Q: What is the starting design, and how does it sit on its target?

Target, an HPt domain-containing protein from Rhodobacterales: MIDWTKVTELADDIGHDSLEEVLDLFLQDVETAMQTIALAEDLEAALHFVKGCALNLGFAAFADLCSEGEARAARGDPDSVDIAGLARAYRESRDLFLSEYRARLAA

Starting nanobody: QWQLVESGGGLVQAGGSLRLSCTASGFLSEGTIIGWYRQTAGNEREWVAFIRNNTQIAYADSVKGRFTISRDNAKNTVYLQMNSLKPEDTAVYYCAAFDLVDGFKSWGQGTPVTVSS

Folding the sequences together gives this model.
């Protein structure tokens, strides 16, 4: 579900003391995008953005679902995208991530 | 290829103010986070502040209430207004840019700030 090497790479790049604040900003971006995604004029672009965010956070399972939704929108079938399912998958990934990432960095 | 240039550093007495600038060579999208860091000799860089937009701003506890970060997208520039400066704020100040889609982009070259007592 989570590719933990992504958060390790980020921490190494920006320093461990800023990581929690950066993660808060990143998660706010994804949550804002998810809150407005049903109203997006270009659902393909919105899902592409969220997929990129998910990959850089290491939310691999959620990124796969975003990629599937992106493909549906790209084929002209945006109404088939399960927005509620994406929101649930995001929350599951987020909760797991926040519960574990500090322990993962300490190891 | 992103490049960041810090400016506005200098010598100032305790209690004084400085405004630092961070100008990016590339376009600063609304998704790009700009952070300020500082470093003293022999120590790791210490985070100071981040900004995405006017409602997504964070500060380190050591600077809250004294420093203000702001962003001017038309000028491709982020500012750090430093007030009530203390000798402990003496450092080389760096900016960095990153976003969720592209990850970490780069560090600037640094601008030295000296706060004398």
């Amino acid at each position: 579900m989570i590719d933990w090497t992504k958060v390790t790479e980020l921490a190494d790049d920006i320093g461990h003391d800023s990581l929690e604040e950066v993660l808060d900003l990143f998660l706010q971006d994804v949550e804002t995008a998810m809150q407005t995604i049903a109203l997006a004029e270009d659902l393909e672009a919105a899902l592409h953005f969220v997929k990129g965010c998910a990959l850089n956070l290491g939310f691999a399972a959620f990124a796969d679902l975003c990629s599937e939704g992106e493909a549906r929108a790209a084929r002209g079938d945006p109404d088939s995208v399960d927005i509620a399912g994406l929101a649930r998958a995001y929350r599951e990934s987020r909760d797991l991530f926040l519960s574990e990432y500090r322990a993962r960095l300490a190891a | 290829q992103w490049q960041l240039v810090e400016s506005g550093g200098g010598l100032v007495q305790a209690g004084g103010s400085l405004r630092l600038s961070c100008t990016a060579s590339g376009f600063l999208s609304e998704g790009t986070i700009i952070g300020w860091y500082r470093q003293t000799a022999g120590n790791e860089r210490e985070w100071v502040a981040f900004i995405r937009n006017n409602t997504q701003i964070a500060y380190a506890d050591s600077v809250k209430g004294r420093f203000t970060i702001s962003r001017d997208n038309a000028k491709n520039t982020v500012y750090l207004q430093m007030n009530s400066l203390k000798p402990e704020d003496t450092a080389v100040y760096y900016c960095a840019a990153f976003d969720l889609v592209d990850g970490f982009k780069s560090w600037g070259q640094g601008t030295p700030v000296t706060v004398s007592s």

A: All structures and outcomes here are computed predictions, not assay results. Numbering runs sequentially along each chain, not by an antibody scheme.

The binder lies against target helices. Its Ile33 (CDR1), Phe50 (CDR2), Phe98 and Leu100 (CDR3) cover a hydrophobic patch of target Ile14, Val22, Leu25 and Phe26. Framework Tyr37 and Trp47 meet target Ser18, binder Arg52 forms a salt bridge with target Asp29, and the CDR3 backbone hydrogen-bonds to target Asn56.

Q: Is the first round's I33V+F50Y+Q56V variant worth pursuing?

A: No, it is predicted to bind worse. All three original side chains touch target Leu25, so disturbing that cluster may be costly, but the variant cannot be placed reliably enough to tell.

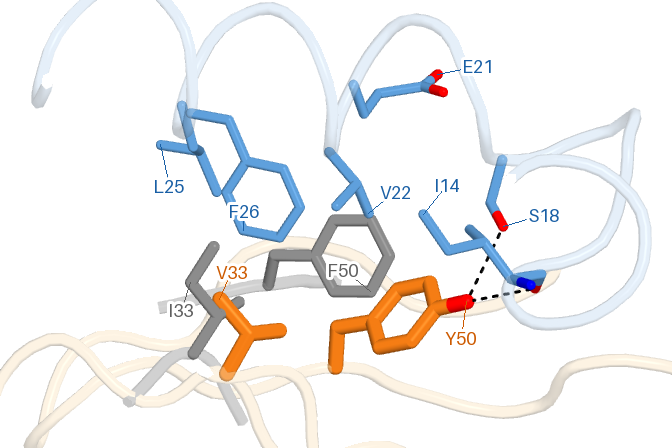
F50Y and I33V near target Val22, Leu25 and Phe26, with old side chains gray, new ones orange and target residues blue. Dashes in these pictures mark polar contacts in a single prediction; the description keeps to bonds found in a majority of the models.

Q: Is R52S+Q56H+D102T a favourable change?

A: Yes, it is predicted to be favourable and becomes the current lead. In CDR2, Ser52 trades the salt bridge for a hydrogen bond to target Asp29, while His56 keeps a hydrogen bond to target Gln28. The backbones of binder Asn53 and Asn54 now bond to Asp29 too, perhaps because serine lets the loop approach. No substitution can be credited alone.

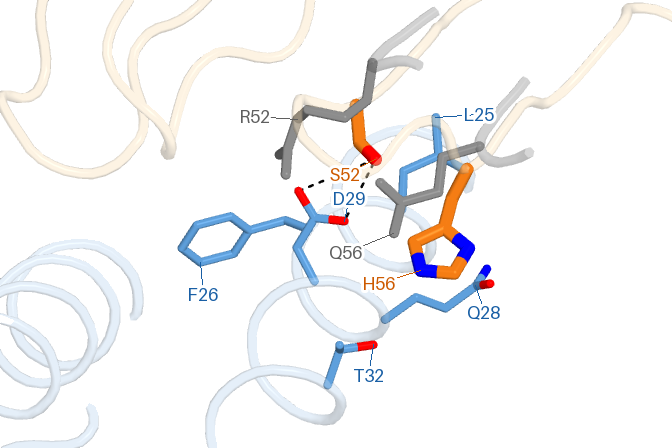
Q56H and R52S near target Gln28 and Asp29.

Q: Should F50S+A58V+G103E enhance or reduce affinity?

A: It is expected to reduce it. Binder Glu103 gains a salt bridge to target Lys6 but sits near the like-charged target Glu9. Small, polar Ser50 gives up most of the ring's packing against target Val22 and Leu25, a plausible cost.

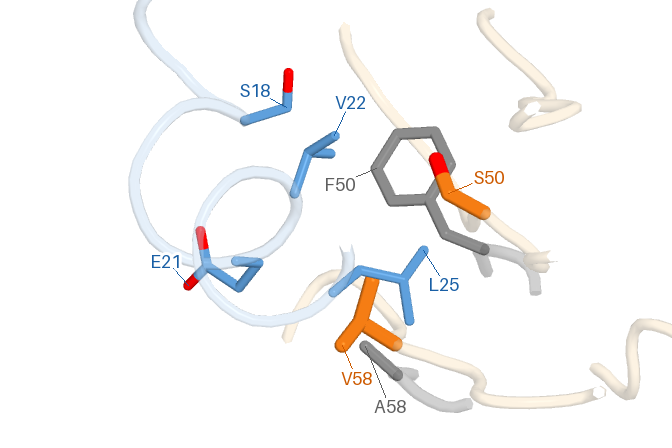
F50S and A58V near target Glu21, Val22 and Leu25.

Q: What happens to affinity with I33L+N54L+F98Y?

A: Predicted affinity falls. Binder Leu33 keeps the same partners, and Leu54 adds packing on target Asp29 and Thr32. Tyr98 bonds to the backbone of target Asp13 but leaves target Val22, and binder Tyr37 loses packing on target Ser18. Those losses may outweigh the gains.

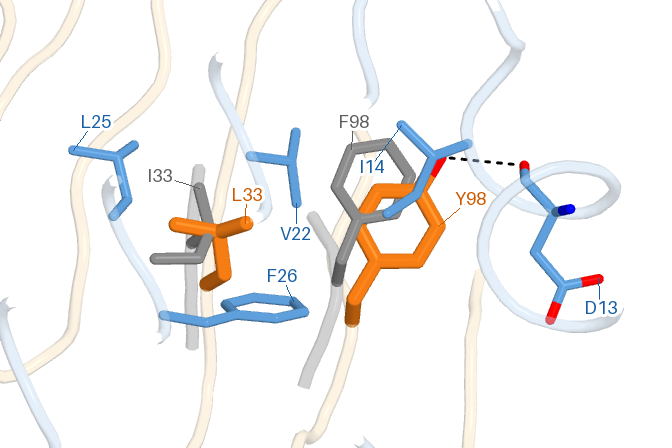
I33L and F98Y near target Asp13, Ile14 and Val22.

Q: Does binding rise after I33L+N53P+K105M?

A: Yes, modelled binding rises, making this the current lead. In CDR3, Met105 exchanges a salt bridge with target Asp13 for added nonpolar contact with target Ile14. Pro53 loses a backbone bond to target Asp29, and Leu33 touches only target Leu25. With so much lost, the contacts explain the gain poorly; proline might steady the loop.

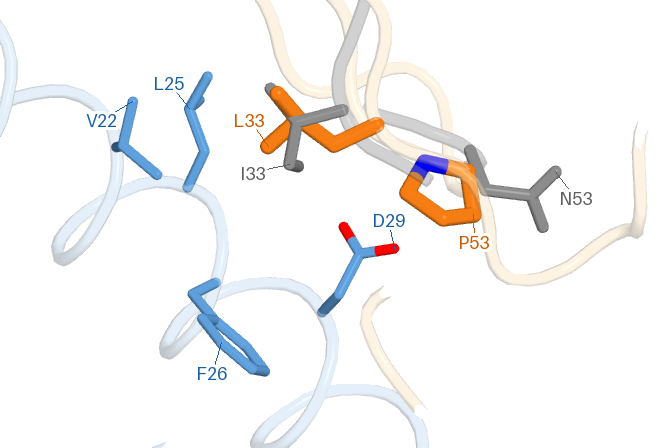
I33L and N53P near target Leu25 and Asp29.

Q: Is F50I+A58N+V101L worth pursuing?

A: No, it is computed to bind worse. Binder Leu101 keeps valine's contacts, and Asn58 adds hydrogen bonds to target Glu21 and Asp24. Ile50, however, no longer reaches target Ser18. The new bonds may not repay the loss of the ring, since polar groups must shed water to form them.

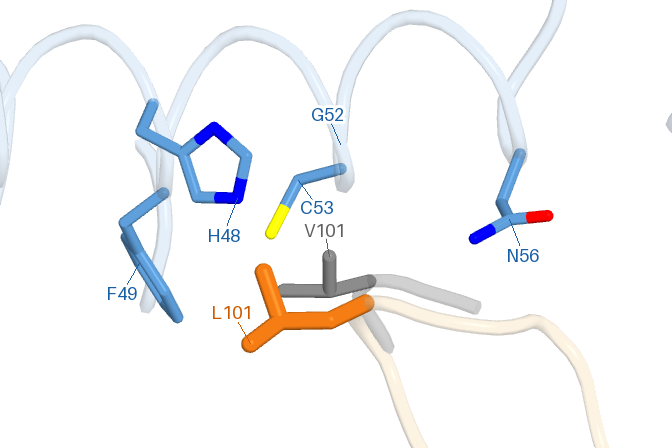
V101L near target Phe49, Gly52 and Asn56.

Q: Would F50G+L100I+T102K favour binding?

A: No, it is predicted to be strongly unfavourable. Binder Ile100 still meets target Phe26, and position 102 stays peripheral. Gly50 has no side chain to cover target Ser18, Val22 and Leu25, which is probably part of the damage.

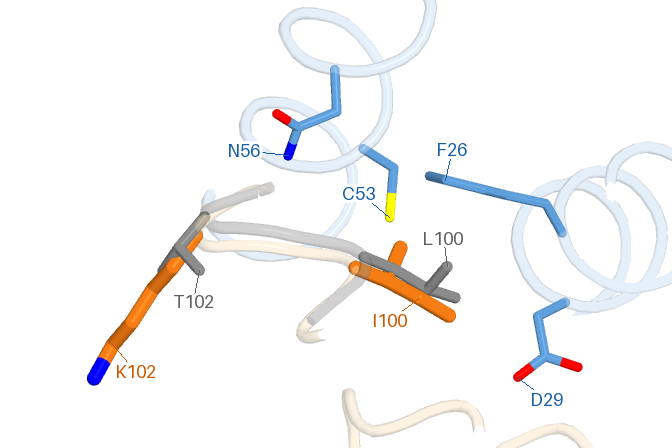
L100I and T102K near target Phe26, Cys53 and Asn56.

Q: Is S52R+L100I+M105L likely to enhance or reduce affinity?

A: A large reduction is expected. Binder Arg52 restores the salt bridge to target Asp29, but binder Asn54 loses its backbone bond there, and Leu105 lets go of target Ile14. Ile100 keeps leucine's contacts, though its branching near the backbone could strain the loop. Restoring a charge pair guarantees nothing.

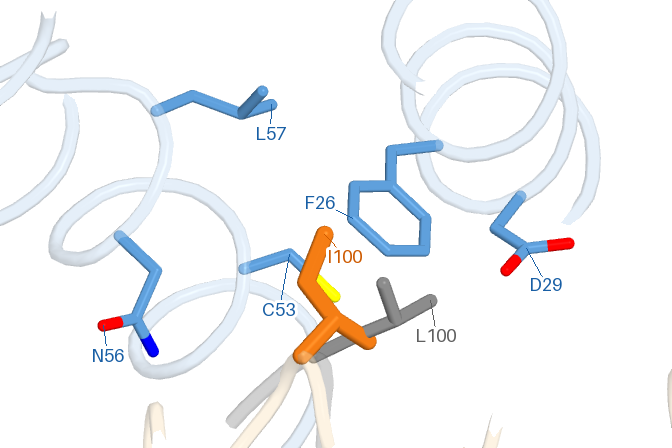
L100I near target Phe26, Cys53 and Asn56.

Q: What does N54S+A58G+T102Q do to affinity?

A: Computed affinity falls. Binder Ser54 adds a hydrogen bond to target Asp29, while Gln102 only grazes target Asn56. Gly58 removes a methyl group that rests on target Leu25 and may also loosen the backbone.

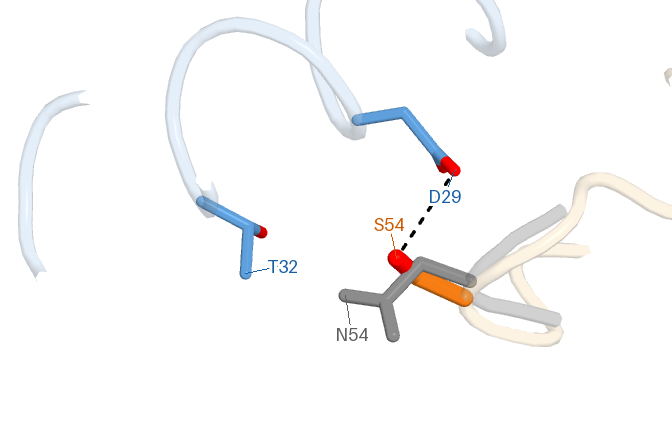
N54S near target Asp29 and Thr32.

Q: Does binding rise with P53E+N54I+I57W?

A: No, predicted binding falls sharply. Binder Ile54 touches target Asp29 and Thr32 but loses the backbone bond, and Glu53 puts a negative charge near that aspartate, possibly unhelpfully. Trp57 hardly reaches the target. Farther away, binder Val101 loses its bond to target Asn56.

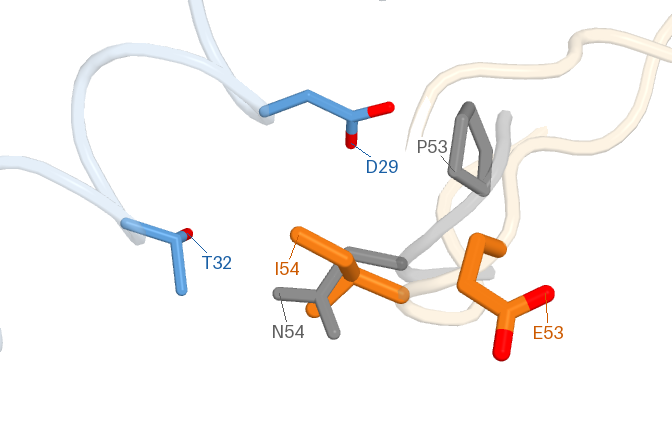
N54I and P53E near target Asp29 and Thr32.

Q: Is the P53A+H56T variant worth taking further?

A: No, it is predicted to bind far worse. Binder Thr56 touches target Leu25 and Gln28 without histidine's hydrogen bond, and Asn54 loses its backbone bond to target Asp29. Ala53 makes as little contact as proline, so any effect there probably comes through loop shape.

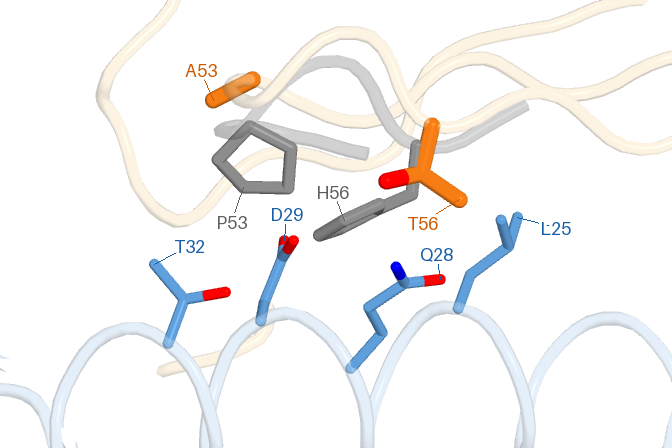
H56T and P53A near target Leu25, Gln28 and Asp29.

Q: Is F50I+A58F+L100F favourable?

A: No, the prediction is strongly unfavourable. Binder Phe58 spreads onto target Glu21 and Asp24, Phe100 adds target Leu25, Asp29 and Cys53, and Ile50 swaps target Ser18 for Glu21. The contacts do not explain the drop, though the bulky new rings may fit poorly.

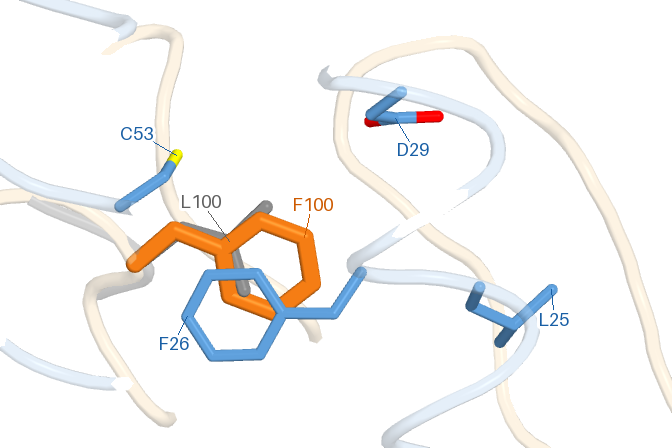
L100F near target Leu25, Phe26, Asp29 and Cys53.

Q: Would P53K+L100N+M105W enhance or reduce affinity?

A: It is expected to reduce it greatly. Binder Lys53 reaches target Phe49, and Trp105 covers target Leu10, Ile14 and Val22. But polar Asn100 abandons target Phe26, and the backbone bonds from binder positions 100 and 101 to target Asn56 vanish, suggesting that CDR3 loses its anchor.

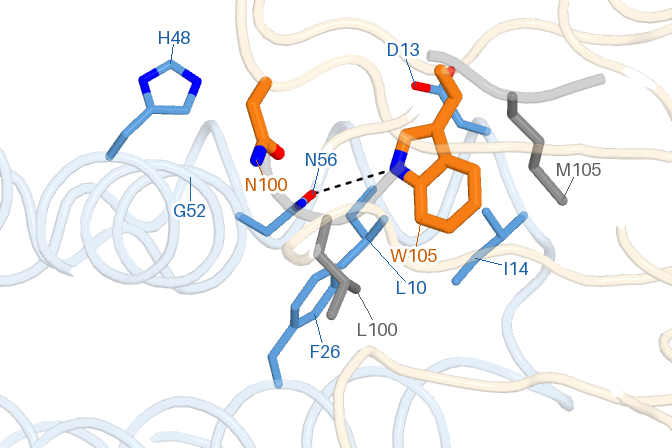
M105W and L100N near target Ile14, Phe26 and Asn56.

Q: What happens to affinity when N54L+F98Y is introduced?

A: Predicted affinity rises greatly, and this becomes the current lead. Binder Leu54 keeps the backbone bond to target Asp29 while nestling against target Thr32, Ala33 and Phe49. Tyr98 keeps target Leu10, adds target Asp13 and hydrogen-bonds to target Asn56.

Both substitutions also appear in the fourth round's losing design, which differs only in lacking Pro53 and Met105. Their value therefore seems to depend on one or both of those neighbours.

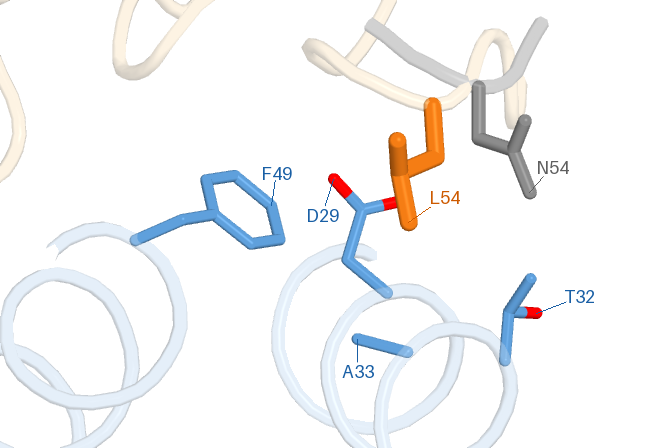
N54L near target Asp29, Thr32, Ala33 and Phe49.

Q: Does binding rise after G31F+P53W+L54N?

A: No, modelled binding falls steeply. In CDR1, Phe31 gains target His48, but binder Trp53 loses target Phe49, and Asn54 retains only packing on target Asp29. This supports the value of the Pro53 and Leu54 pair without separating their roles.

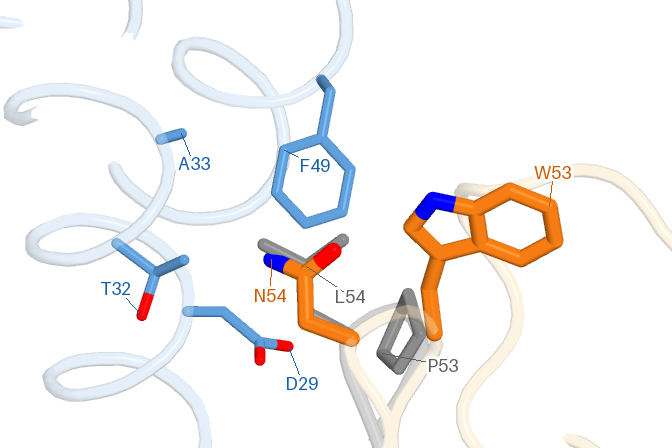
L54N and P53W near target Asp29, Ala33 and Phe49.

Q: Is E30S+I57T+V101D worth pursuing?

A: Yes, it is predicted to bind better and becomes the current lead. Where valine only rests against target His48, binder Asp101 adds a hydrogen bond, a natural pairing of carboxylate and imidazole. Binder Ser30 and Thr57 scarcely touch the target, but their contributions cannot be excluded.

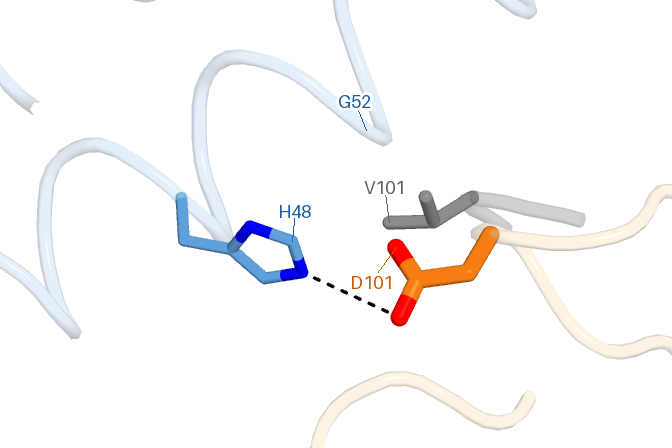
V101D near target His48 and Gly52.

Q: Which design is best overall?

A: That last one, with a confidently modelled interface and far better predicted binding than the start. It carries E30S+I33L+R52S+N53P+N54L+Q56H+I57T+F98Y+V101D+D102T+K105M.

Final sequence: QWQLVESGGGLVQAGGSLRLSCTASGFLSSGTLIGWYRQTAGNEREWVAFISPLTHTAYADSVKGRFTISRDNAKNTVYLQMNSLKPEDTAVYYCAAYDLDTGFMSWGQGTPVTVSS

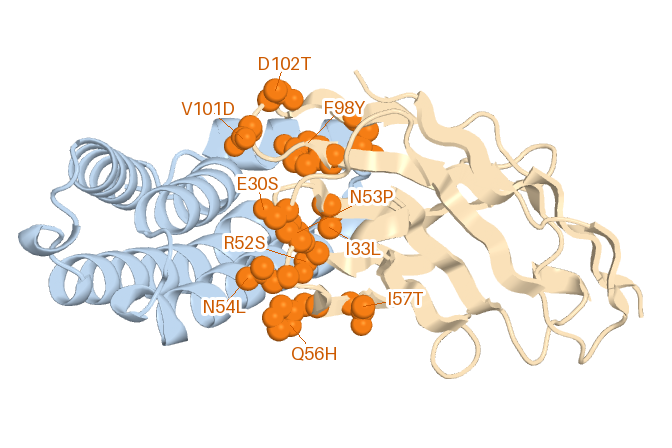
The final complex, with the target pale blue, the binder pale orange and side chains that differ from the start as orange spheres.

Q: What does this target want from a binder?

A: The predictions favour well-fitted hydrophobic cover edged with hydrogen bonds, although every round mixes substitutions, so individual roles are inferred. In the core, they favour binder Phe50 over target Val22 and Leu25, binder Leu33 and Leu100 against target Phe26, and binder Met105 and Tyr37 on target Ile14.

In CDR2, they favour small Ser52 and a backbone bond at target Asp29, His56 bonding to target Gln28, and nonpolar Pro53 and Leu54 reaching target Phe49. In CDR3, they favour Tyr98 and the Leu100 backbone bonding to target Asn56, with Asp101 beside target His48.

They argue against replacing binder Phe50 or Leu100, or changing the small Ala58, since every variant that does so fares worse. Extra bulk or another salt bridge is no reliable gain, and a substitution that loses in one setting can deserve another look once its neighbours change.